Nanobody design against a Paenibacillaceae thioredoxin-like protein

Target, a thioredoxin-like fold domain-containing protein (possibly one domain of it): MLIEVVTAGPGCSICEKALKAVSQVALEYPQIETQELHVVDQFERLQELGIFSAGAILINRKVEFTSLPSLSKLRERVQDLLNT

Starting nanobody: QVQLVESGGGSVQAGGSLRLSCAASGNTSGILAPGWFRQAPGKEREGVAALGPGFDDPYYADSVKGRFTVSLDNAKNTVYLQMNSLKPEDTALYYCAAEVRPPPAGGGTSILKRYWGQGTQVTVSA

The predicted pose of the binder on its target:
Amino acid sequence: MLIEVVTAGPGCSICEKALKAVSQVALEYPQIETQELHVVDQFERLQELGIFSAGAILINRKVEFTSLPSLSKLRERVQDLLNT
Amino acid sequence: QVQLVESGGGSVQAGGSLRLSCAASGNTSGILAPGWFRQAPGKEREGVAALGPGFDDPYYADSVKGRFTVSLDNAKNTVYLQMNSLKPEDTALYYCAAEVRPPPAGGGTSILKRYWGQGTQVTVSA
């Protein structure tokens, strides 16, 4: 399972919060990989997906959250996807 | 680059206690989340405990809730796993793990890296 977090430039507190939340959930399962998608370098992909908010989350390359969810919502969705 | 070194494993009787330590060295400022995994013989590796955002709000697997406590000593860059009321089912190789954000290198995609320790054996006899 790949979890991708949309991040903005330096000093983004929402980006740090999102990365830390996703990283905790990733440590619940050994098969989860995590990566950042920087808005500048991934502009065309994010524009096509209609995503422009830092903290948006993709799971297995699909948009799951357009902004940072609560930790419990993130965990619940990850668990649902691992069970299917 | 981060190195993780576990210690504190050993053999105990059921109902006993052990405290595992995981000392982190290298570029520790990039650590986003530290945690513990375990792997019993013939089973897949499973998550045991992890610290949450701000290194509080811990996660525990259901099988260890109320018995295990994860904690951090910031001054020593050391993560602990206090294991109480141990059961034979807790017998496994225990791994420290950390999710790390690499330093900015320019470019748009950064793969977060998970670093693993070598593992420390915990054996609980009936």

The site spans a helical face of the target from Glu16 to Glu28, a loop at Tyr29 and Pro30, and a strand from Ile32 to His38, with Pro10, Asp41, Gln42, Leu71 and Arg75 nearby. The nanobody's CDR1 and CDR2 lie against the helix, while CDR3 runs along the strand. Numbering is sequential along each chain, with no antibody scheme, and all mutations are in the binder. Every structure and binding outcome here comes from computation, and none has been measured.

Lysine in place of Leu32 is predicted to bind more weakly than the starting design. This CDR1 leucine rests against target Leu19, Lys20 and Ser23, whereas the variant cannot be placed reliably. Losing a hydrophobic contact and putting a positive charge beside Lys20 may both hurt.

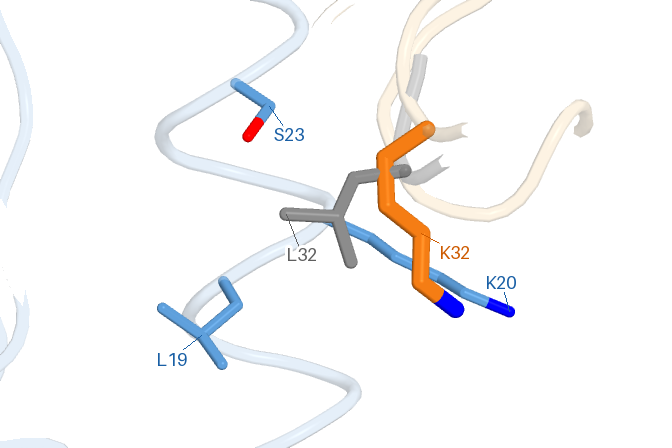
Lysine in place of Leu32, overlaid on the earlier pose near Leu19, Lys20 and Ser23, with the old side chain gray, the new one orange and target residues blue. These views use one predicted model apiece and draw its polar contacts as dashes; a bond that most other predictions lack is treated as absent in the text.

Arginine in place of Tyr59 is computed to be unfavorable. The CDR2 tyrosine lies against target Glu28, and the variant's pose is uncertain. Arginine could in principle pair with that glutamate, but the ring's broad surface may matter more.

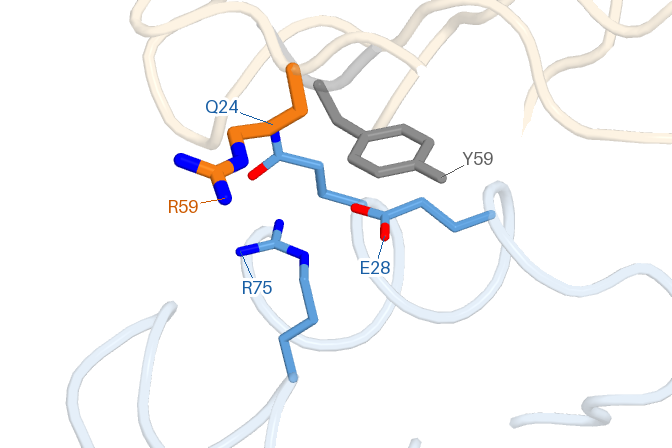
Arginine in place of Tyr59, with target Gln24, Glu28 and Arg75.

With aspartate in place of Glu99, the nanobody is predicted to bind more weakly. The shorter CDR3 side chain still touches target Leu27 and now hydrogen bonds to Ser23. Further along, however, binder Thr109 loses target Gln35 and Gln42, and binder Leu112 also loses Gln35. Shortening the acid may shift the loop at a cost that its new contacts do not cover.

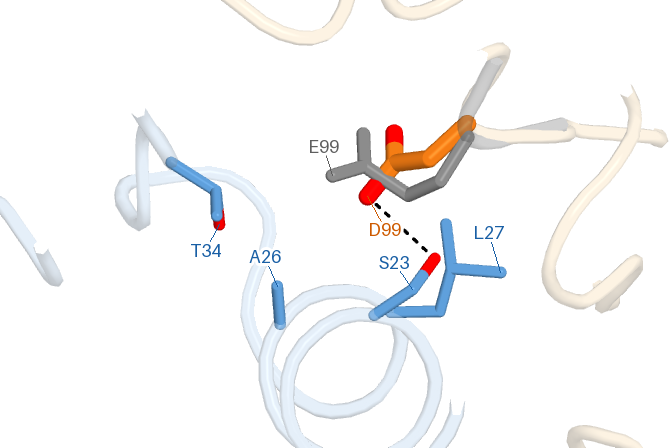
Aspartate in place of Glu99, with target Ser23, Ala26, Leu27 and Thr34.

Glycine in place of Leu32 is computed to be unfavorable. No side chain remains to cover target Leu19, Lys20 and Ser23, and no dependable pose emerges. Together with the lysine result, this suggests that the position needs nonpolar bulk.

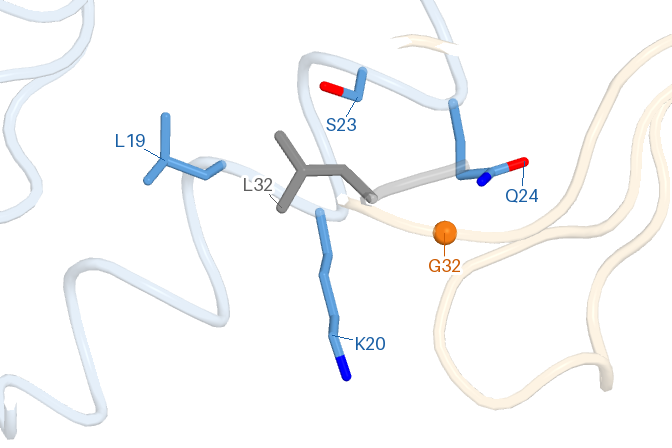
Glycine in place of Leu32, with target Leu19, Lys20, Ser23 and Gln24.

Threonine in place of Ser110 is predicted to bind more tightly and gives the best design so far. Both residues pair backbone to backbone with target Glu36 and hydrogen bond to His38, so direct contacts do not explain the gain. Threonine's branched side chain favors an extended backbone, which may steady CDR3 along the strand.

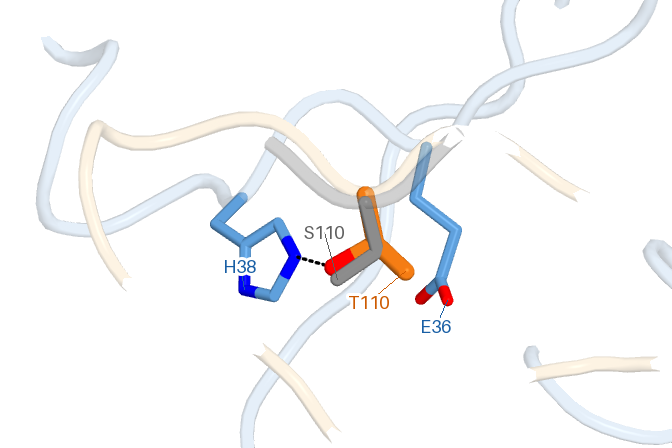
Threonine in place of Ser110, with target Glu36 and His38.

Histidine in place of Pro53, with tyrosine in place of Thr110, is computed to be unfavorable against that design. The proline sits against target Lys20 and Ala21, while the histidine only grazes Lys20. Tyrosine keeps the pairing with target Glu36 but drops the hydrogen bond to His38, and binder Gly108 loses its backbone pairing with His38. Either mutation could be responsible.

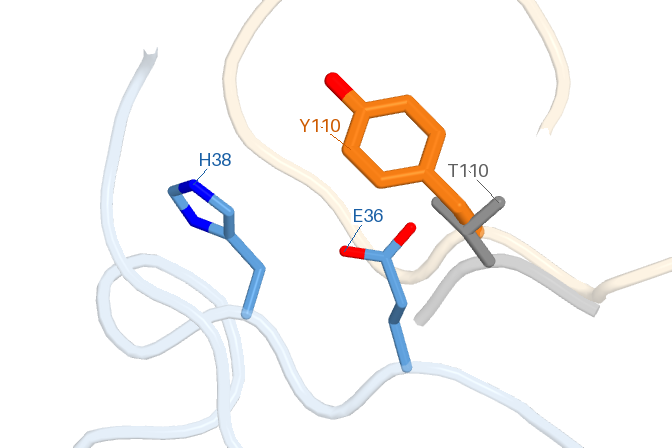
Tyrosine in place of Thr110, with target Glu36 and His38.

A variant with serine in place of Gly35 and phenylalanine in place of Leu112 is predicted to bind much more weakly. Binder Gly35 hardly reaches target Leu27, but Leu112 nestles among target Leu19, Thr34, Gln35 and Glu36 and pairs with the Thr34 backbone. The variant has no reliable pose. A ring may fit poorly between helix and strand, though the serine could contribute.

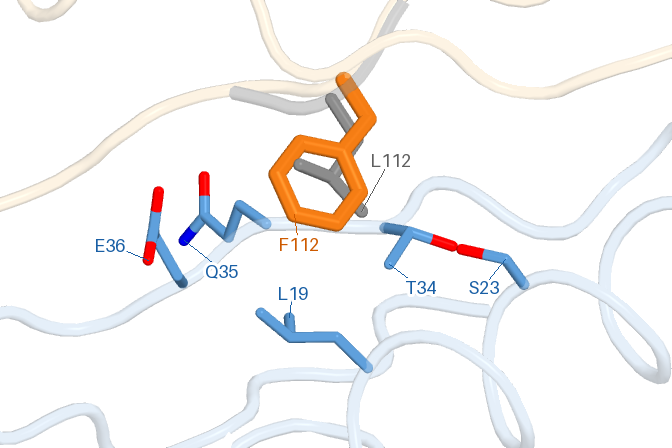
Phenylalanine in place of Leu112, with target Leu19, Ser23, Thr34, Gln35 and Glu36.

Proline in place of Leu112 is computed to be strongly unfavorable, and the binding pose is again uncertain. Proline has no backbone NH to donate and bends extended chains, so it probably disrupts the pairing with target Thr34 while also giving up leucine's reach.

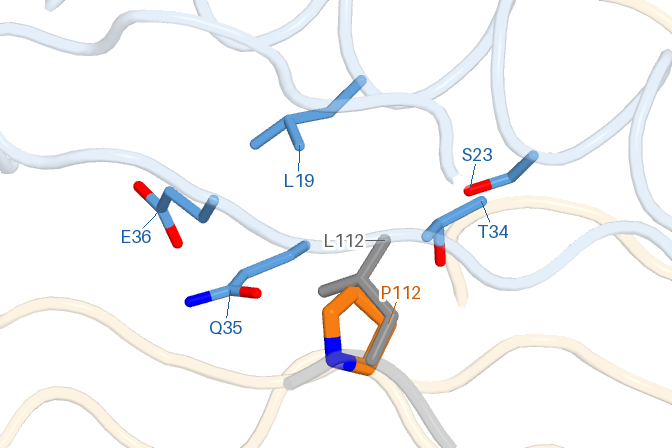
Proline in place of Leu112, with target Leu19, Ser23, Thr34, Gln35 and Glu36.

Valine in place of Pro34, leucine in place of Gly107 and threonine in place of Gly108 are together computed to be favorable, and all are carried into the best design so far. Valine, like the proline, only brushes target Leu27. Position 107 goes from skimming target Gln42 to resting on Pro10, and position 108 trades backbone bonds with target His38 and Gln42 for a hydrogen bond to Asp41. Target His38 now bonds to the backbone of binder Gly106 and no longer to Thr110. The new CDR3 side chains plausibly add grip, although no mutation is tested alone.

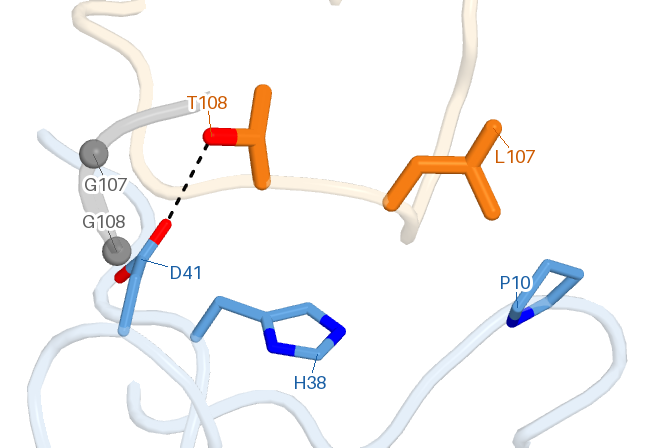
Threonine in place of Gly108 and leucine in place of Gly107, with target Pro10, His38 and Asp41 and the old binder overlaid on the new pose.

Leucine in place of Pro58, with serine in place of Leu112, is predicted to bind much more weakly. Position 58 stays at the fringe of target Gln24. Serine still touches target Thr34 but loses the backbone pairing there and the contacts with Leu19 and Gln35, while binder Gly106 and Leu107 let go of His38 and Pro10. This points toward the loss of a CDR3 anchor at 112, without isolating it.

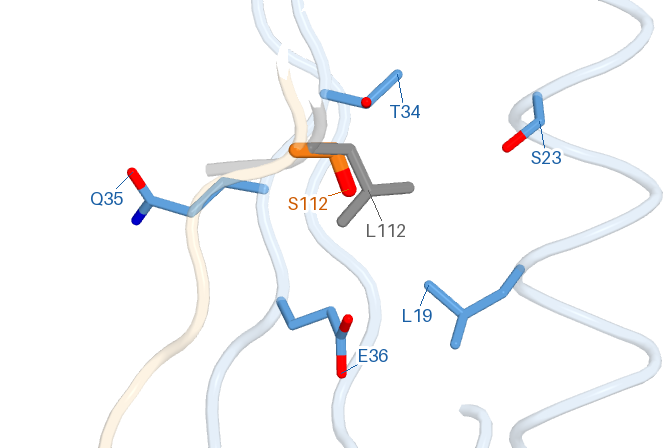
Serine in place of Leu112, with target Leu19, Ser23, Thr34, Gln35 and Glu36.

Threonine in place of both Pro53 and Gly106 leaves predicted binding about the same, so neither is kept. Thr53 hydrogen bonds to target Lys20, which the proline simply touched, and binder Phe55 gains contact with target Lys20, Ala21 and Leu71. Thr106 loses glycine's backbone bond to target His38, and binder Thr108 loses Asp41. Gains in CDR2 may offset losses in CDR3.

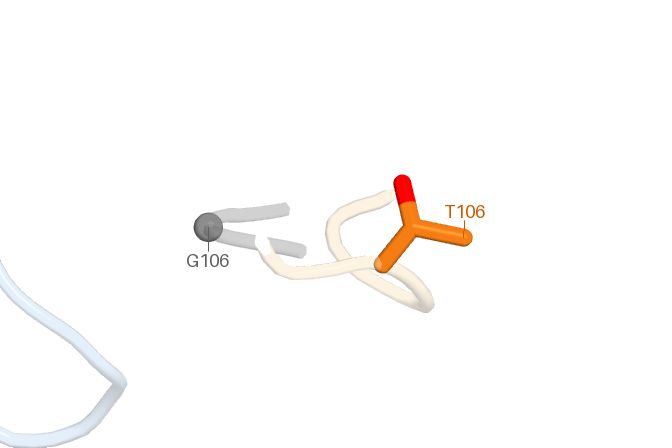
Threonine in place of Gly106, with the old binder overlaid on the new pose and no target residue near enough to draw.

Glycine in place of Ala105, with threonine in place of Gly106, is computed to be unfavorable. The alanine's faint contact with target Pro10 and the Gly106 bond to His38 both disappear. Binder Leu107 picks up His38, but Thr108 again loses Asp41. Both variants carrying Thr106 show that loss, hinting that glycine lets the loop turn toward the target.

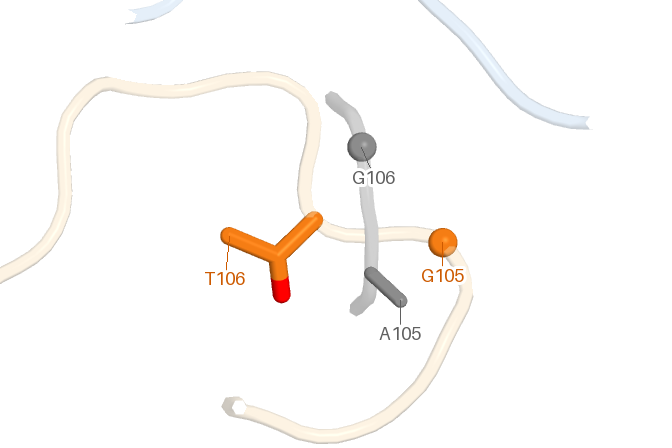
Threonine in place of Gly106 and glycine in place of Ala105, with the old binder overlaid on the new pose and no target residue in range.

Leucine in place of Gly52, asparagine in place of Tyr59 and aspartate in place of Leu107 are together predicted to bind much more weakly. Leu52 presses against target Lys20 and Gln24, replacing a backbone hydrogen bond to Gln24. Asn59 still meets target Glu28 and Arg75 with a smaller surface, and Asp107 sets a charge against nonpolar Pro10. Any of these could be costly.

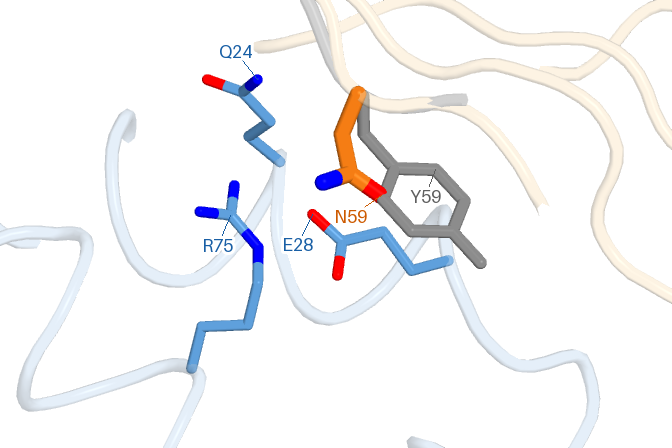
Asparagine in place of Tyr59, with target Gln24, Glu28 and Arg75.

Serine in place of Gly52, with lysine in place of Pro58, is predicted to bind more tightly, and both join the best design so far. Where glycine offered only a backbone bond to target Gln24, serine hydrogen bonds to Gln24 and to the Lys20 backbone. Binder Pro53 now bonds to Lys20 through its backbone, and Phe55 settles on target Lys17 and Lys20. Lys58 stays as peripheral as the proline, so a small hydroxyl fitting against the helix is the likelier, though unproven, explanation.

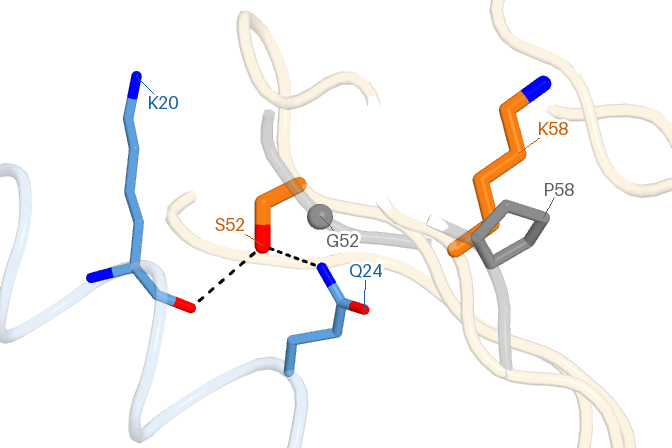
Serine in place of Gly52 and lysine in place of Pro58, with target Lys20 and Gln24.

The combination of glycine in place of Leu107, leucine in place of Thr108 and asparagine in place of Thr109 is computed to be unfavorable. Contact with target Pro10 vanishes, and Leu108 touches Asp41 without threonine's hydrogen bond. Thr109 lay against target Gln35 and Leu37 and bonded to His38 and Asp41, whereas asparagine only skims Glu36. These losses probably add up.

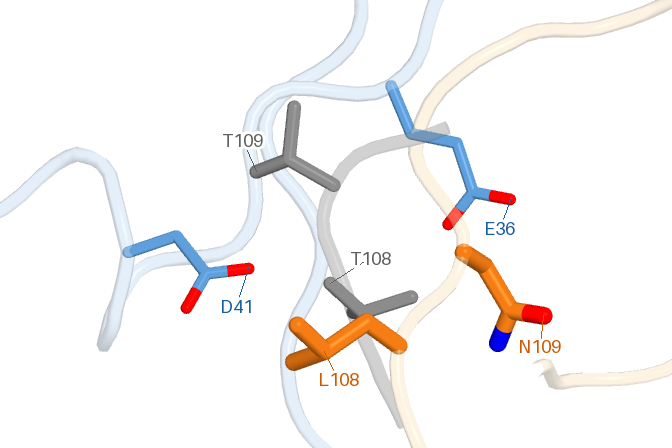
Asparagine in place of Thr109 and leucine in place of Thr108, with target Glu36 and Asp41 and the old binder overlaid on the new pose.

Tyrosine in place of Leu112 is predicted to bind much more weakly. It keeps leucine's contact and backbone pairing with target Thr34, reaches Leu19 and hydrogen bonds to Glu36, so its own contacts do not explain the drop. Binder Leu32 and Phe55 both lose target Lys20, suggesting that the ring nudges the nanobody out of position on the helix.

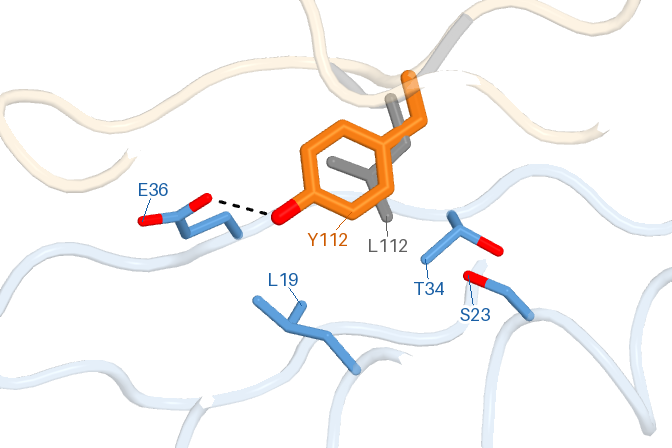
Tyrosine in place of Leu112, with target Leu19, Ser23, Thr34 and Glu36.

Isoleucine in place of Ser52, tryptophan in place of Leu112 and threonine in place of Arg114 are jointly computed to be strongly unfavorable. The variant cannot be positioned with confidence. It removes the serine hydroxyl beside target Lys20 and Gln24, puts a large ring by Thr34, and loses an arginine that lies on target Leu27 and bonds to the backbone of Ala26, Tyr29, Pro30 and Ile32. Their separate effects are unknown.

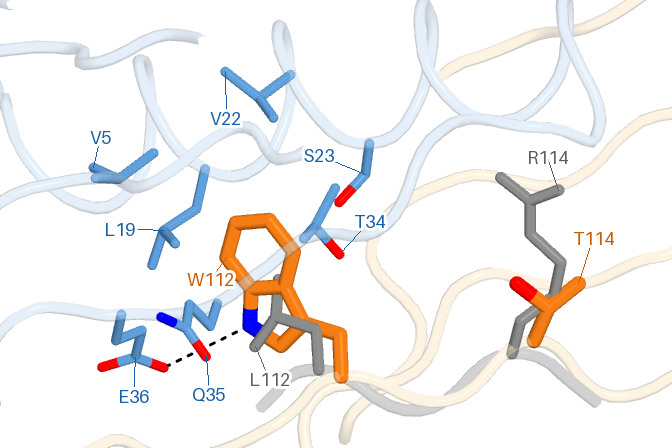
Tryptophan in place of Leu112 and threonine in place of Arg114, with target Val5, Leu19, Val22, Ser23, Thr34, Gln35 and Glu36.

The best design overall carries Val34, Ser52, Lys58, Leu107, Thr108 and Thr110. It has a confidently modelled interface and is predicted to bind much more tightly than the starting nanobody.

Its sequence is: QVQLVESGGGSVQAGGSLRLSCAASGNTSGILAVGWFRQAPGKEREGVAALSPGFDDKYYADSVKGRFTVSLDNAKNTVYLQMNSLKPEDTALYYCAAEVRPPPAGLTTTILKRYWGQGTQVTVSA

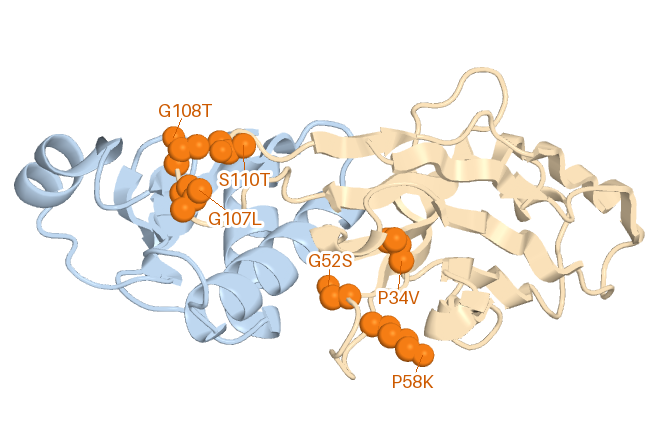
The final complex, with the target pale blue, the binder pale orange and side chains that differ from the start as orange spheres.

Along the target's strand, the predictions favor an extended CDR3 whose backbone pairs with Thr34 and Glu36, with threonine at binder position 110 and leucine at 112. Every variant replacing Leu112 is predicted to bind much more weakly, including proline and tyrosine on their own. Evidence from combined mutations also supports a flexible Gly106, a nonpolar residue at 107 for target Pro10, and threonines at 108 and 109 for target Asp41.

On the helix, they favor nonpolar Leu32, aromatic Tyr59 and glutamate over aspartate at 99 in the binder, and probably a small hydroxyl at 52. Binder Phe37 against target Leu27, Tyr29 and Pro30, the salt bridge from Arg101 to target Glu36, and the Arg114 bonds at the helix end appear in both the starting and final models, though none is tested alone. The changes to avoid are lysine or glycine at 32, arginine at 59, proline or rings at 112, and probably bulk at 52 or charge at 107.